Substitutions in a minibinder against an Akkermansia DUF5069 protein

The target, a DUF5069 domain-containing protein from Akkermansia, or possibly one domain of it: MMEEDWNDTFYDLFREAVGRYHEGHRNVDGFFTDQEIIFLSSIGCRTRELFDFVETYARTGEPSPTTVLLMAAARRDFFLTVQHGQFYQGKPVIGYDLPGFGDELCGLPYLPRLIAKARAKLVGSMGDDIIYCCENDRRFFRDHGNIHPADFLRVVWAAGDSDPKVYDYVRQRTLSVSSAVPDNEQT

The starting design, a 67-residue minibinder with three helices: MIELNADDQAYLTEQAKSGNLLGNARIIISLYKGSAKTPEERKRNKELIKAVKKAAKKLEKEAKRGR

In silico complex, binder last:
């Protein structure tokens, strides 16, 4: 019987990897053991993707191990159900080819770039120079209703090719939070 | 052992209370089970797990009705 414990294995690996990073292991090449690479491959996770989150968390405290796990769950579900356990084999998506930082969807700057990164994360087509859930992505999420990065992946997946459906989600999140507590500073 | 920071706990609580489970029910349940360190936390997390399971069943029932 296949164990339903991939999430425990992934969480433990992430925590162990953060420890390795703190001990001075700073090169993605040779960072993971062969068995760890086999496990990551089984869940659609490239070693570079996990290493980049390990590095970012070790340096900044973000995204949390739980957030990384929830994003990995979205990627794993897509990998297994849509890609049938086979890695993307086409041209990687690189930062130069992404929508610009100021490009707008329905008047909202950055959102086209964020959607493209989310799609690349879901498909497993990110080039080595882009990271879904980077500092700018997290800023966008915080500014627009405190959207969770893993929920955004699920919304983008459900929207298919319909960018306006993603905009509707972002707008609804922003409006629900903005109706709440007054801003406590104007200094 | 799973350690949840304050932001993680807030997110998971929001998911359990709102019922807006974007395909995360099993992982959310696993996180609640793996993060409880005391009998009191275990009891509290059981109630949150029940809420998540109820929300997941509601979403599944709505999907079967054709939207």

The site is mostly helical. Target W6, T66, L69 and L70 offer a largely nonpolar surface, accompanied by polar N7, S64 and H148 and charged D151 and R154. The binder's N-terminal loop lies against target Y11, R15 and T66, and its helix 1 runs past S64, L70 and D151. The following loop meets target D151 and R154, and helix 2 covers W6, N7 and L69. All structures and outcomes here are computed predictions, with no measurements behind them. Each trial starts from the baseline, the best design so far.

Trial 1 makes L31M in helix 2, a large step backward in predicted binding. Binder L31 rests against target T66, whereas the methionine variant cannot be placed reliably on the target. A longer, more flexible side chain may fit here less well than branched leucine. The starting design remains the baseline.

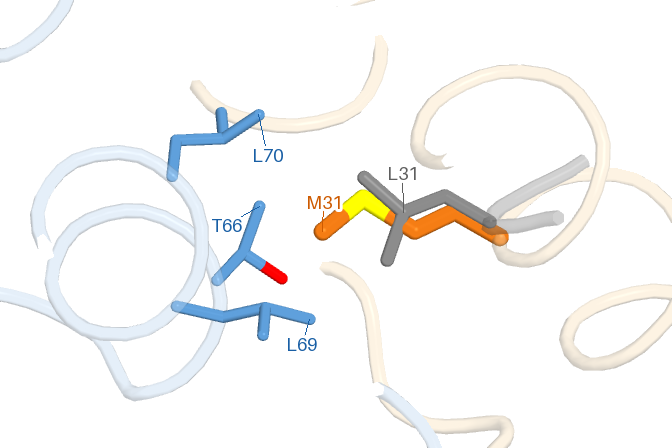
L31M is shown near target T66, L69 and L70, with the old side chain gray, the new one orange and target residues blue. The close-ups each come from a single predicted structure, whose polar contacts are dashed; the text follows the consensus of the predictions, so the two can differ.

Trial 2 makes L22K in the loop after helix 1, and modelled binding is better than the baseline's. The leucine lies against target D151 and R154, with a backbone hydrogen bond to R154. The lysine keeps the D151 packing and adds a salt bridge to it, although the R154 contacts lapse and binder L31 leaves target T66. A positive charge probably suits this carboxylate better than a purely nonpolar group. L22K is carried forward.

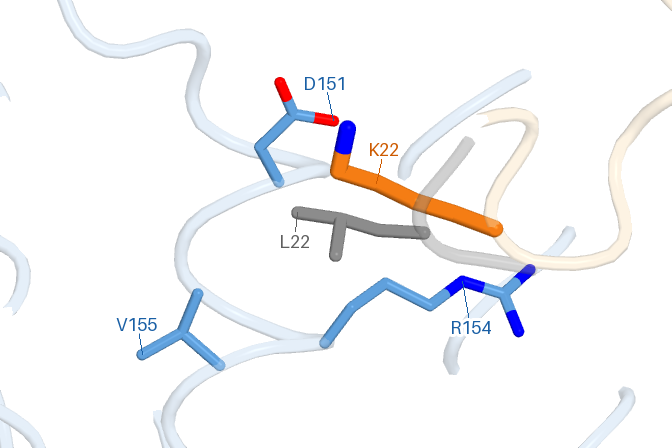
L22K is shown with target D151, R154 and V155.

Trial 3 makes S30N in helix 2, which is expected to leave the binder far inferior to the baseline. The serine hydrogen-bonds to target N7, while the longer asparagine bonds to and packs against target E4. The binder shifts, bringing its I27 onto target L70 but losing the packing of L4 on target T66 and K22 on target D151. These losses may outweigh the new contacts, and the variant is dropped.

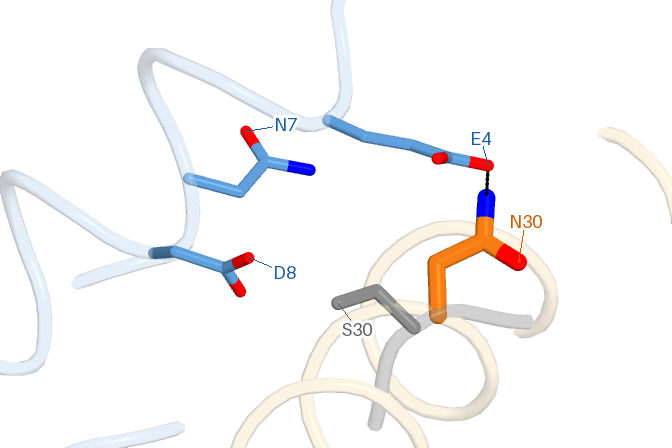
S30N is shown with target E4, N7 and D8.

Trial 4 combines Q15H, K22W and S30H, and the modelled complex appears much less stable. In the baseline, binder Q15 grazes target D151, K22 pairs with that carboxylate and S30 bonds to target N7. The variant has no dependable binding geometry. The lost charge or the added ring bulk could be responsible, and the baseline stands.

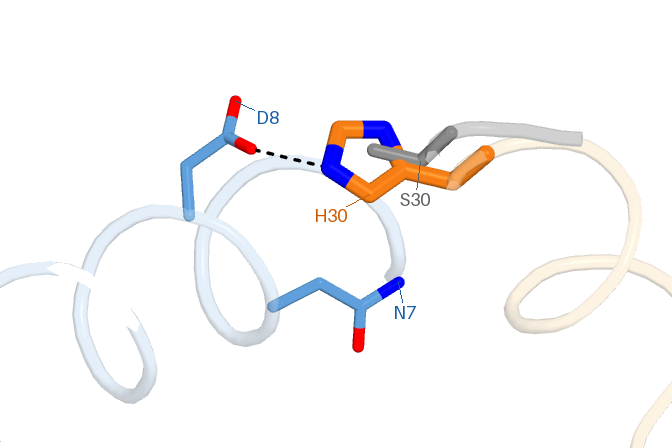
S30H is shown with target N7 and D8.

Trial 5 makes I2Y, Y11D and E14A, which sharply lower predicted binding. Beforehand, binder I2 touches target Y11, and E14 only brushes target R173. The binder's own Y11, in helix 1, lies against target L70, H148 and D151 and hydrogen-bonds to D151. Aspartate would remove that ring and put like charges together, which may be why the variant finds no clear placement. None of the substitutions is kept.

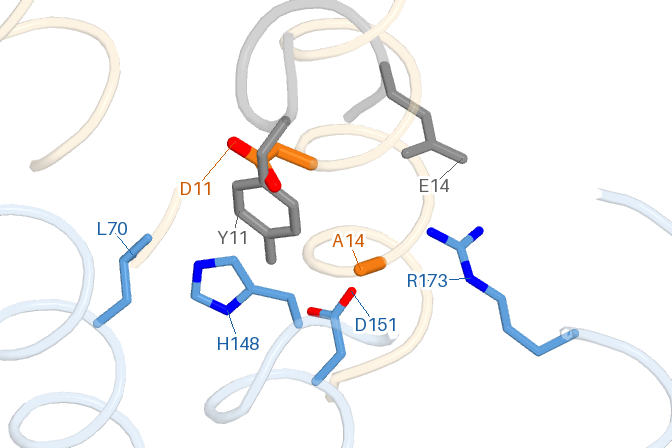
Y11D and E14A are laid onto the baseline pose with target L70, H148, D151 and R173.

Trial 6 makes E3F, N5H and Y11N, and computed binding suffers badly. In the baseline's N-terminal loop, E3 forms a backbone hydrogen bond to target Y11 and N5 just reaches target S64. The variant's position is uncertain. Asparagine is polar but probably too short to replace the tyrosine's packing, although the loop changes may also contribute. The baseline is unchanged.

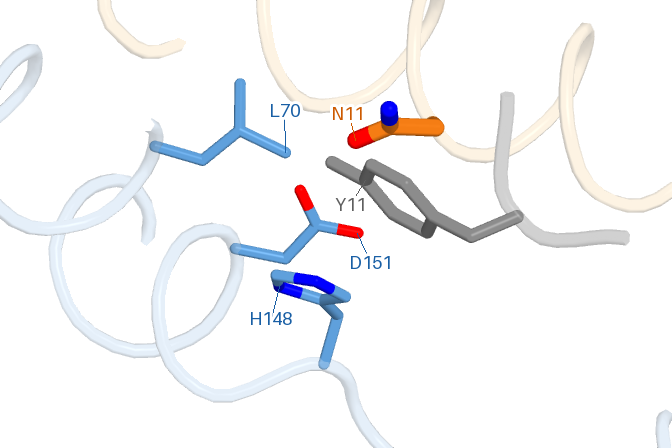
Y11N is laid onto the baseline pose with target L70, H148 and D151.

Trial 7 combines S30N, L59Q and K64R, an improvement in predicted binding. Where binder S30 bonds only to target N7, N30 bonds to both D5 and N7 and lies against target D8. Binder L31 also gains packing on target L69. Positions 59 and 64, in helix 3, make no lasting target contact before or after. Since S30N alone fares much worse on the same baseline, one or both helix 3 changes presumably act indirectly, in a way the contacts do not reveal. All three are carried forward.

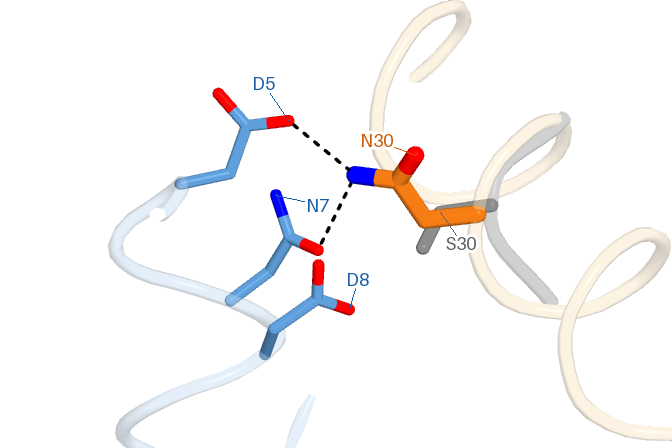
S30N is shown with target D5, N7 and D8.

Trial 8 makes K33A in helix 2, giving a binder predicted to be far inferior to the baseline. Neither side chain consistently touches the target, so local contacts do not explain the result. The pose nevertheless moves: binder K22 loses its salt bridge with target D151, L4 leaves target T66 and I27 meets target L70. The lysine may help indirectly, through charge or helix positioning, and it is retained.

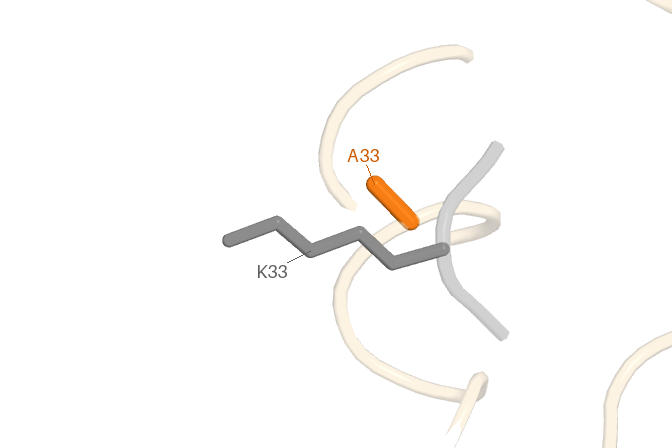
K33A is shown with no target residue close enough to draw.

Trial 9 combines A6E, Y32L and K53L, and the modelled complex appears more stable than the baseline. These positions lie in helices 1, 2 and 3 respectively, and none holds a persistent target contact in either design. The contacts leave the gain unexplained, though better support of the binder's fold is one possibility. All three enter the baseline.

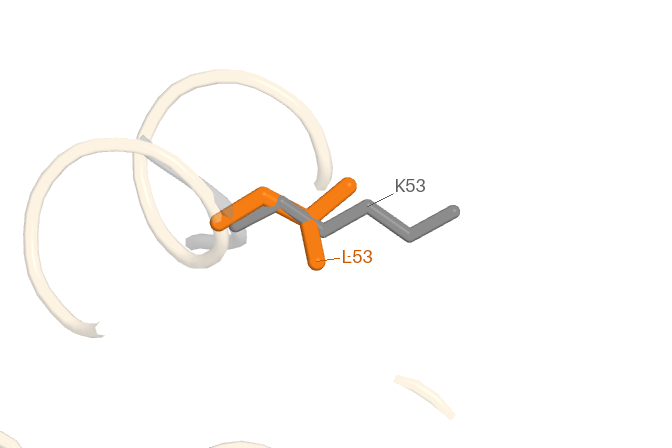
K53L is shown with no target residue close enough to draw.

Trial 10 makes D8T, Q15W and K22E, which greatly lower computed binding. Binder D8, in helix 1, hydrogen-bonds to target S64 and rests on T66, and Q15 lightly touches target D151. In this baseline K22 holds target R154 as well as its salt bridge with D151. No reliable complex emerges for the variant. Glutamate would plausibly repel D151, but its effect cannot be separated from the others, and all are discarded.

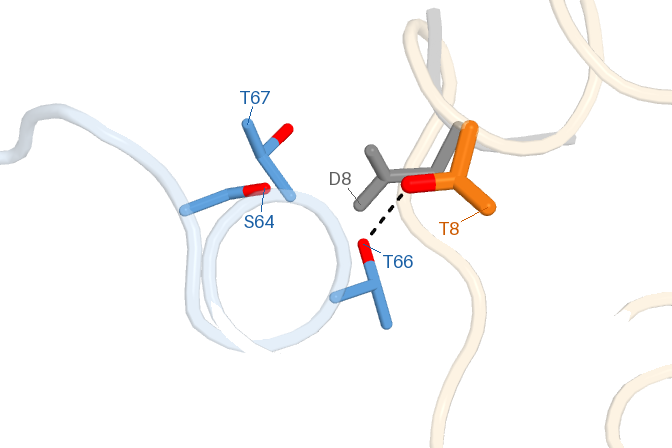
D8T is shown with target S64, T66 and T67.

Trial 11 makes N5H, K22A and R26M, and predicted binding suffers severely. Binder H5 packs against target S64 more fully than the asparagine does. However, A22 and M26 fall out of steady contact, removing the salt bridges from K22 to target D151 and from R26, in helix 2, to target D5. The binder also changes position. The extra packing seems a poor exchange for those charge pairs, and the baseline stands.

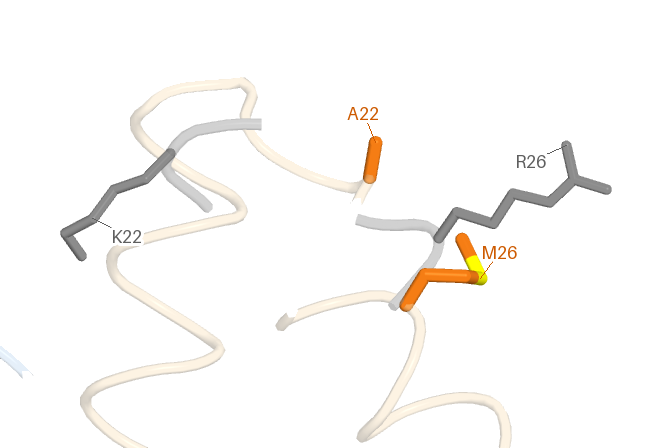
K22A and R26M are shown with the old binder laid onto the new pose and no target residue close enough to draw.

Trial 12 combines D8N, Y11A and N30Q, a large step backward in modelled binding. The original residues hydrogen-bond to target S64, D151 and D5 respectively, and the variant cannot be positioned with confidence. Alanine also removes the ring that covers target L70 and H148, a likely cost that this trial does not isolate. The variant is dropped.

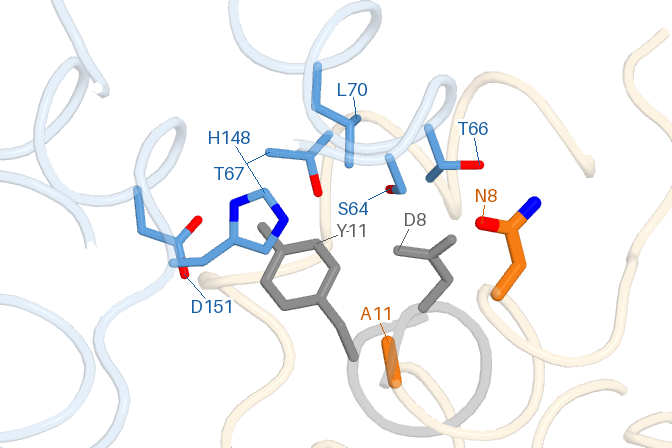
Y11A and D8N are laid onto the baseline pose with target S64, T66, T67, L70, H148 and D151.

Trial 13 makes D8Y alone, which is expected to leave the binder far inferior to the baseline. The aspartate bonds to target S64 while fitting against T66, and with tyrosine there is no well-defined pose. This single change suggests that a compact hydrogen-bond acceptor suits these hydroxyl-bearing residues better than a large ring. Binder D8 is retained.

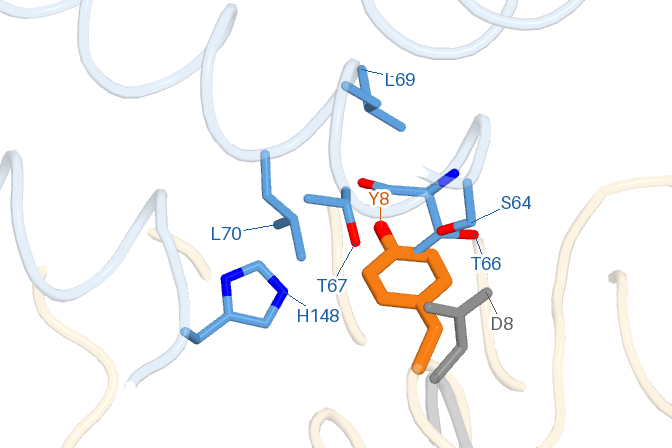
D8Y is laid onto the baseline pose with target S64, T66, T67, L69, L70 and H148.

Trial 14 combines I2F, Y11R and N30K, and the computed complex appears much less stable. Binder F2 preserves the packing on target Y11, and K30 trades the bond to target D5 for one to N7 and a salt bridge with target D8. Binder R11 keeps only target H148, losing L70 and D151. The pose shifts, and K22 loses its salt bridge. A positive charge at position 11 apparently does not ensure pairing with D151. None of the changes is kept.

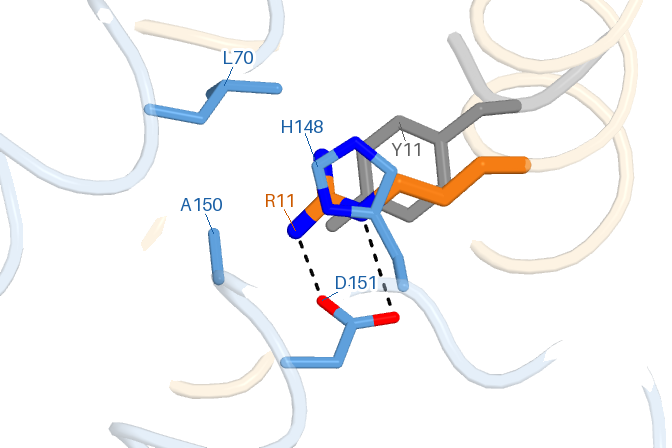
Y11R is shown with target L70, H148, A150 and D151.

Trial 15 makes L4V, D8N and Y11W, which sharply lower predicted binding. Binder L4 and D8 both rest on target T66 in the baseline, and the variant has no trustworthy placement. Valine has less reach, asparagine lacks the charge, and tryptophan is larger than tyrosine and lacks its hydroxyl. Any of these could matter, and the baseline is unchanged.

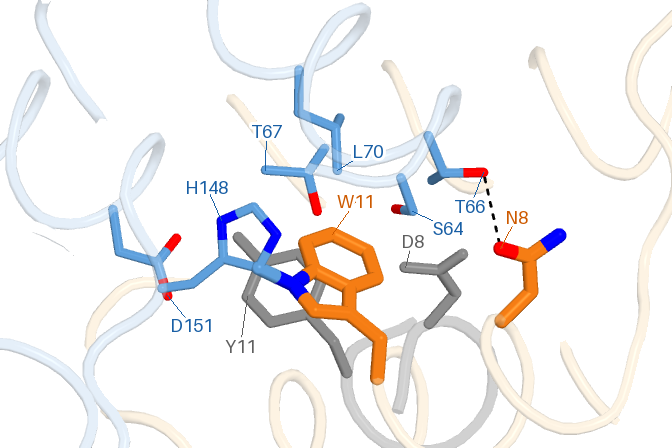
Y11W and D8N are shown with target S64, T66, T67, L70, H148 and D151.

Trial 16 makes E3G, Y11H and I27V, and modelled binding suffers greatly. Binder G3 loses the backbone bond to target Y11, and H11 retains only target H148. In helix 2, the smaller V27 lies on target L69 and L70, giving up W6 and N7. Binder Q15 gains a hydrogen bond to target D151, but the K22 salt bridge disappears. The smaller residues probably cover the site less completely, and they are discarded.

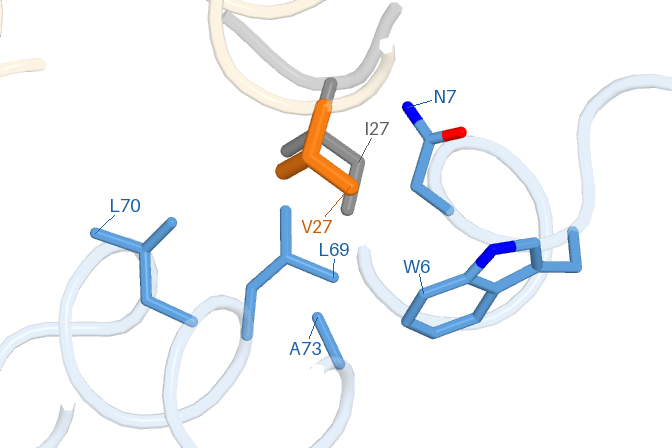
I27V is shown with target W6, N7, L69, L70 and A73.

Trial 17 combines D8H, R26N and I27N, a large step backward in predicted binding. The original residues supply the bond to target S64, the salt bridge with D5 and the packing on W6, N7 and L69. The variant's binding mode is unresolved. A polar amide is probably ill suited to target W6 and L69, though the other changes may share the cost. The baseline stands.

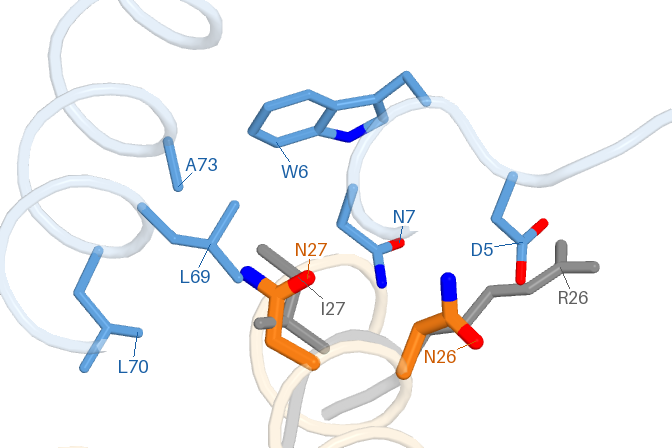
I27N and R26N are laid onto the baseline pose with target D5, W6, N7, L69, L70 and A73.

The best design overall comes from trial 9. It carries A6E, L22K, S30N, Y32L, K53L, L59Q and K64R, has a confidently modelled interface and is predicted to bind far better than the starting design.

Its sequence: MIELNEDDQAYLTEQAKSGNLKGNARIIINLLKGSAKTPEERKRNKELIKAVLKAAKKQEKEARRGR

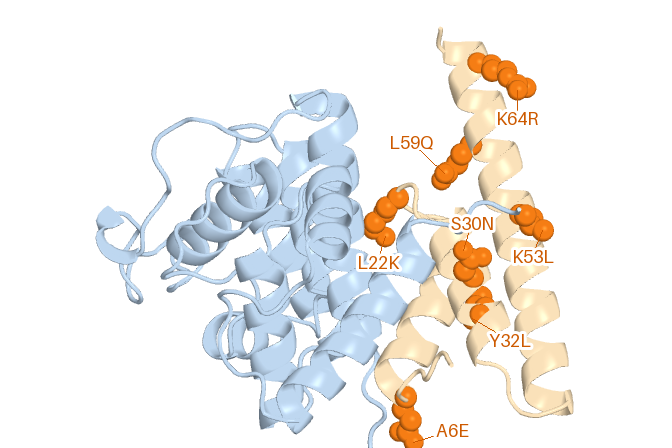
The whole final complex is shown with the target pale blue, the binder pale orange and the side chains that differ from the start as orange spheres.

The predictions favor a binder that combines nonpolar packing with positive charges facing the target's aspartates. Binder I27 covers target W6, N7 and L69, L31 meets target Y11 and L69, and L4 rests on target T66. Binder residues 1 to 3 add packing and backbone hydrogen bonds around target Y11 and R15. Tyrosine at binder position 11 spans target L70 and H148 while bonding to D151. Every variant replacing it fares much worse, although each also carries other changes.

Single substitutions give the clearest evidence. The predictions prefer lysine to leucine at binder position 22, opposite target D151, aspartate to tyrosine at position 8, beside target S64, and leucine to methionine at position 31. Binder R26 and N30 engage target D5, but N30 is favored only in the company of the helix 3 changes.

The predictions disfavor variants that remove the positive charge at binder position 22 or 26, add bulk at position 8, or make position 27 smaller or polar. Shifted poses that bring binder I27 onto target L70 consistently accompany weaker computed binding, even when new hydrogen bonds form. Positions outside the interface also deserve care, since K33A greatly weakens predicted binding while A6E, Y32L and K53L together strengthen it.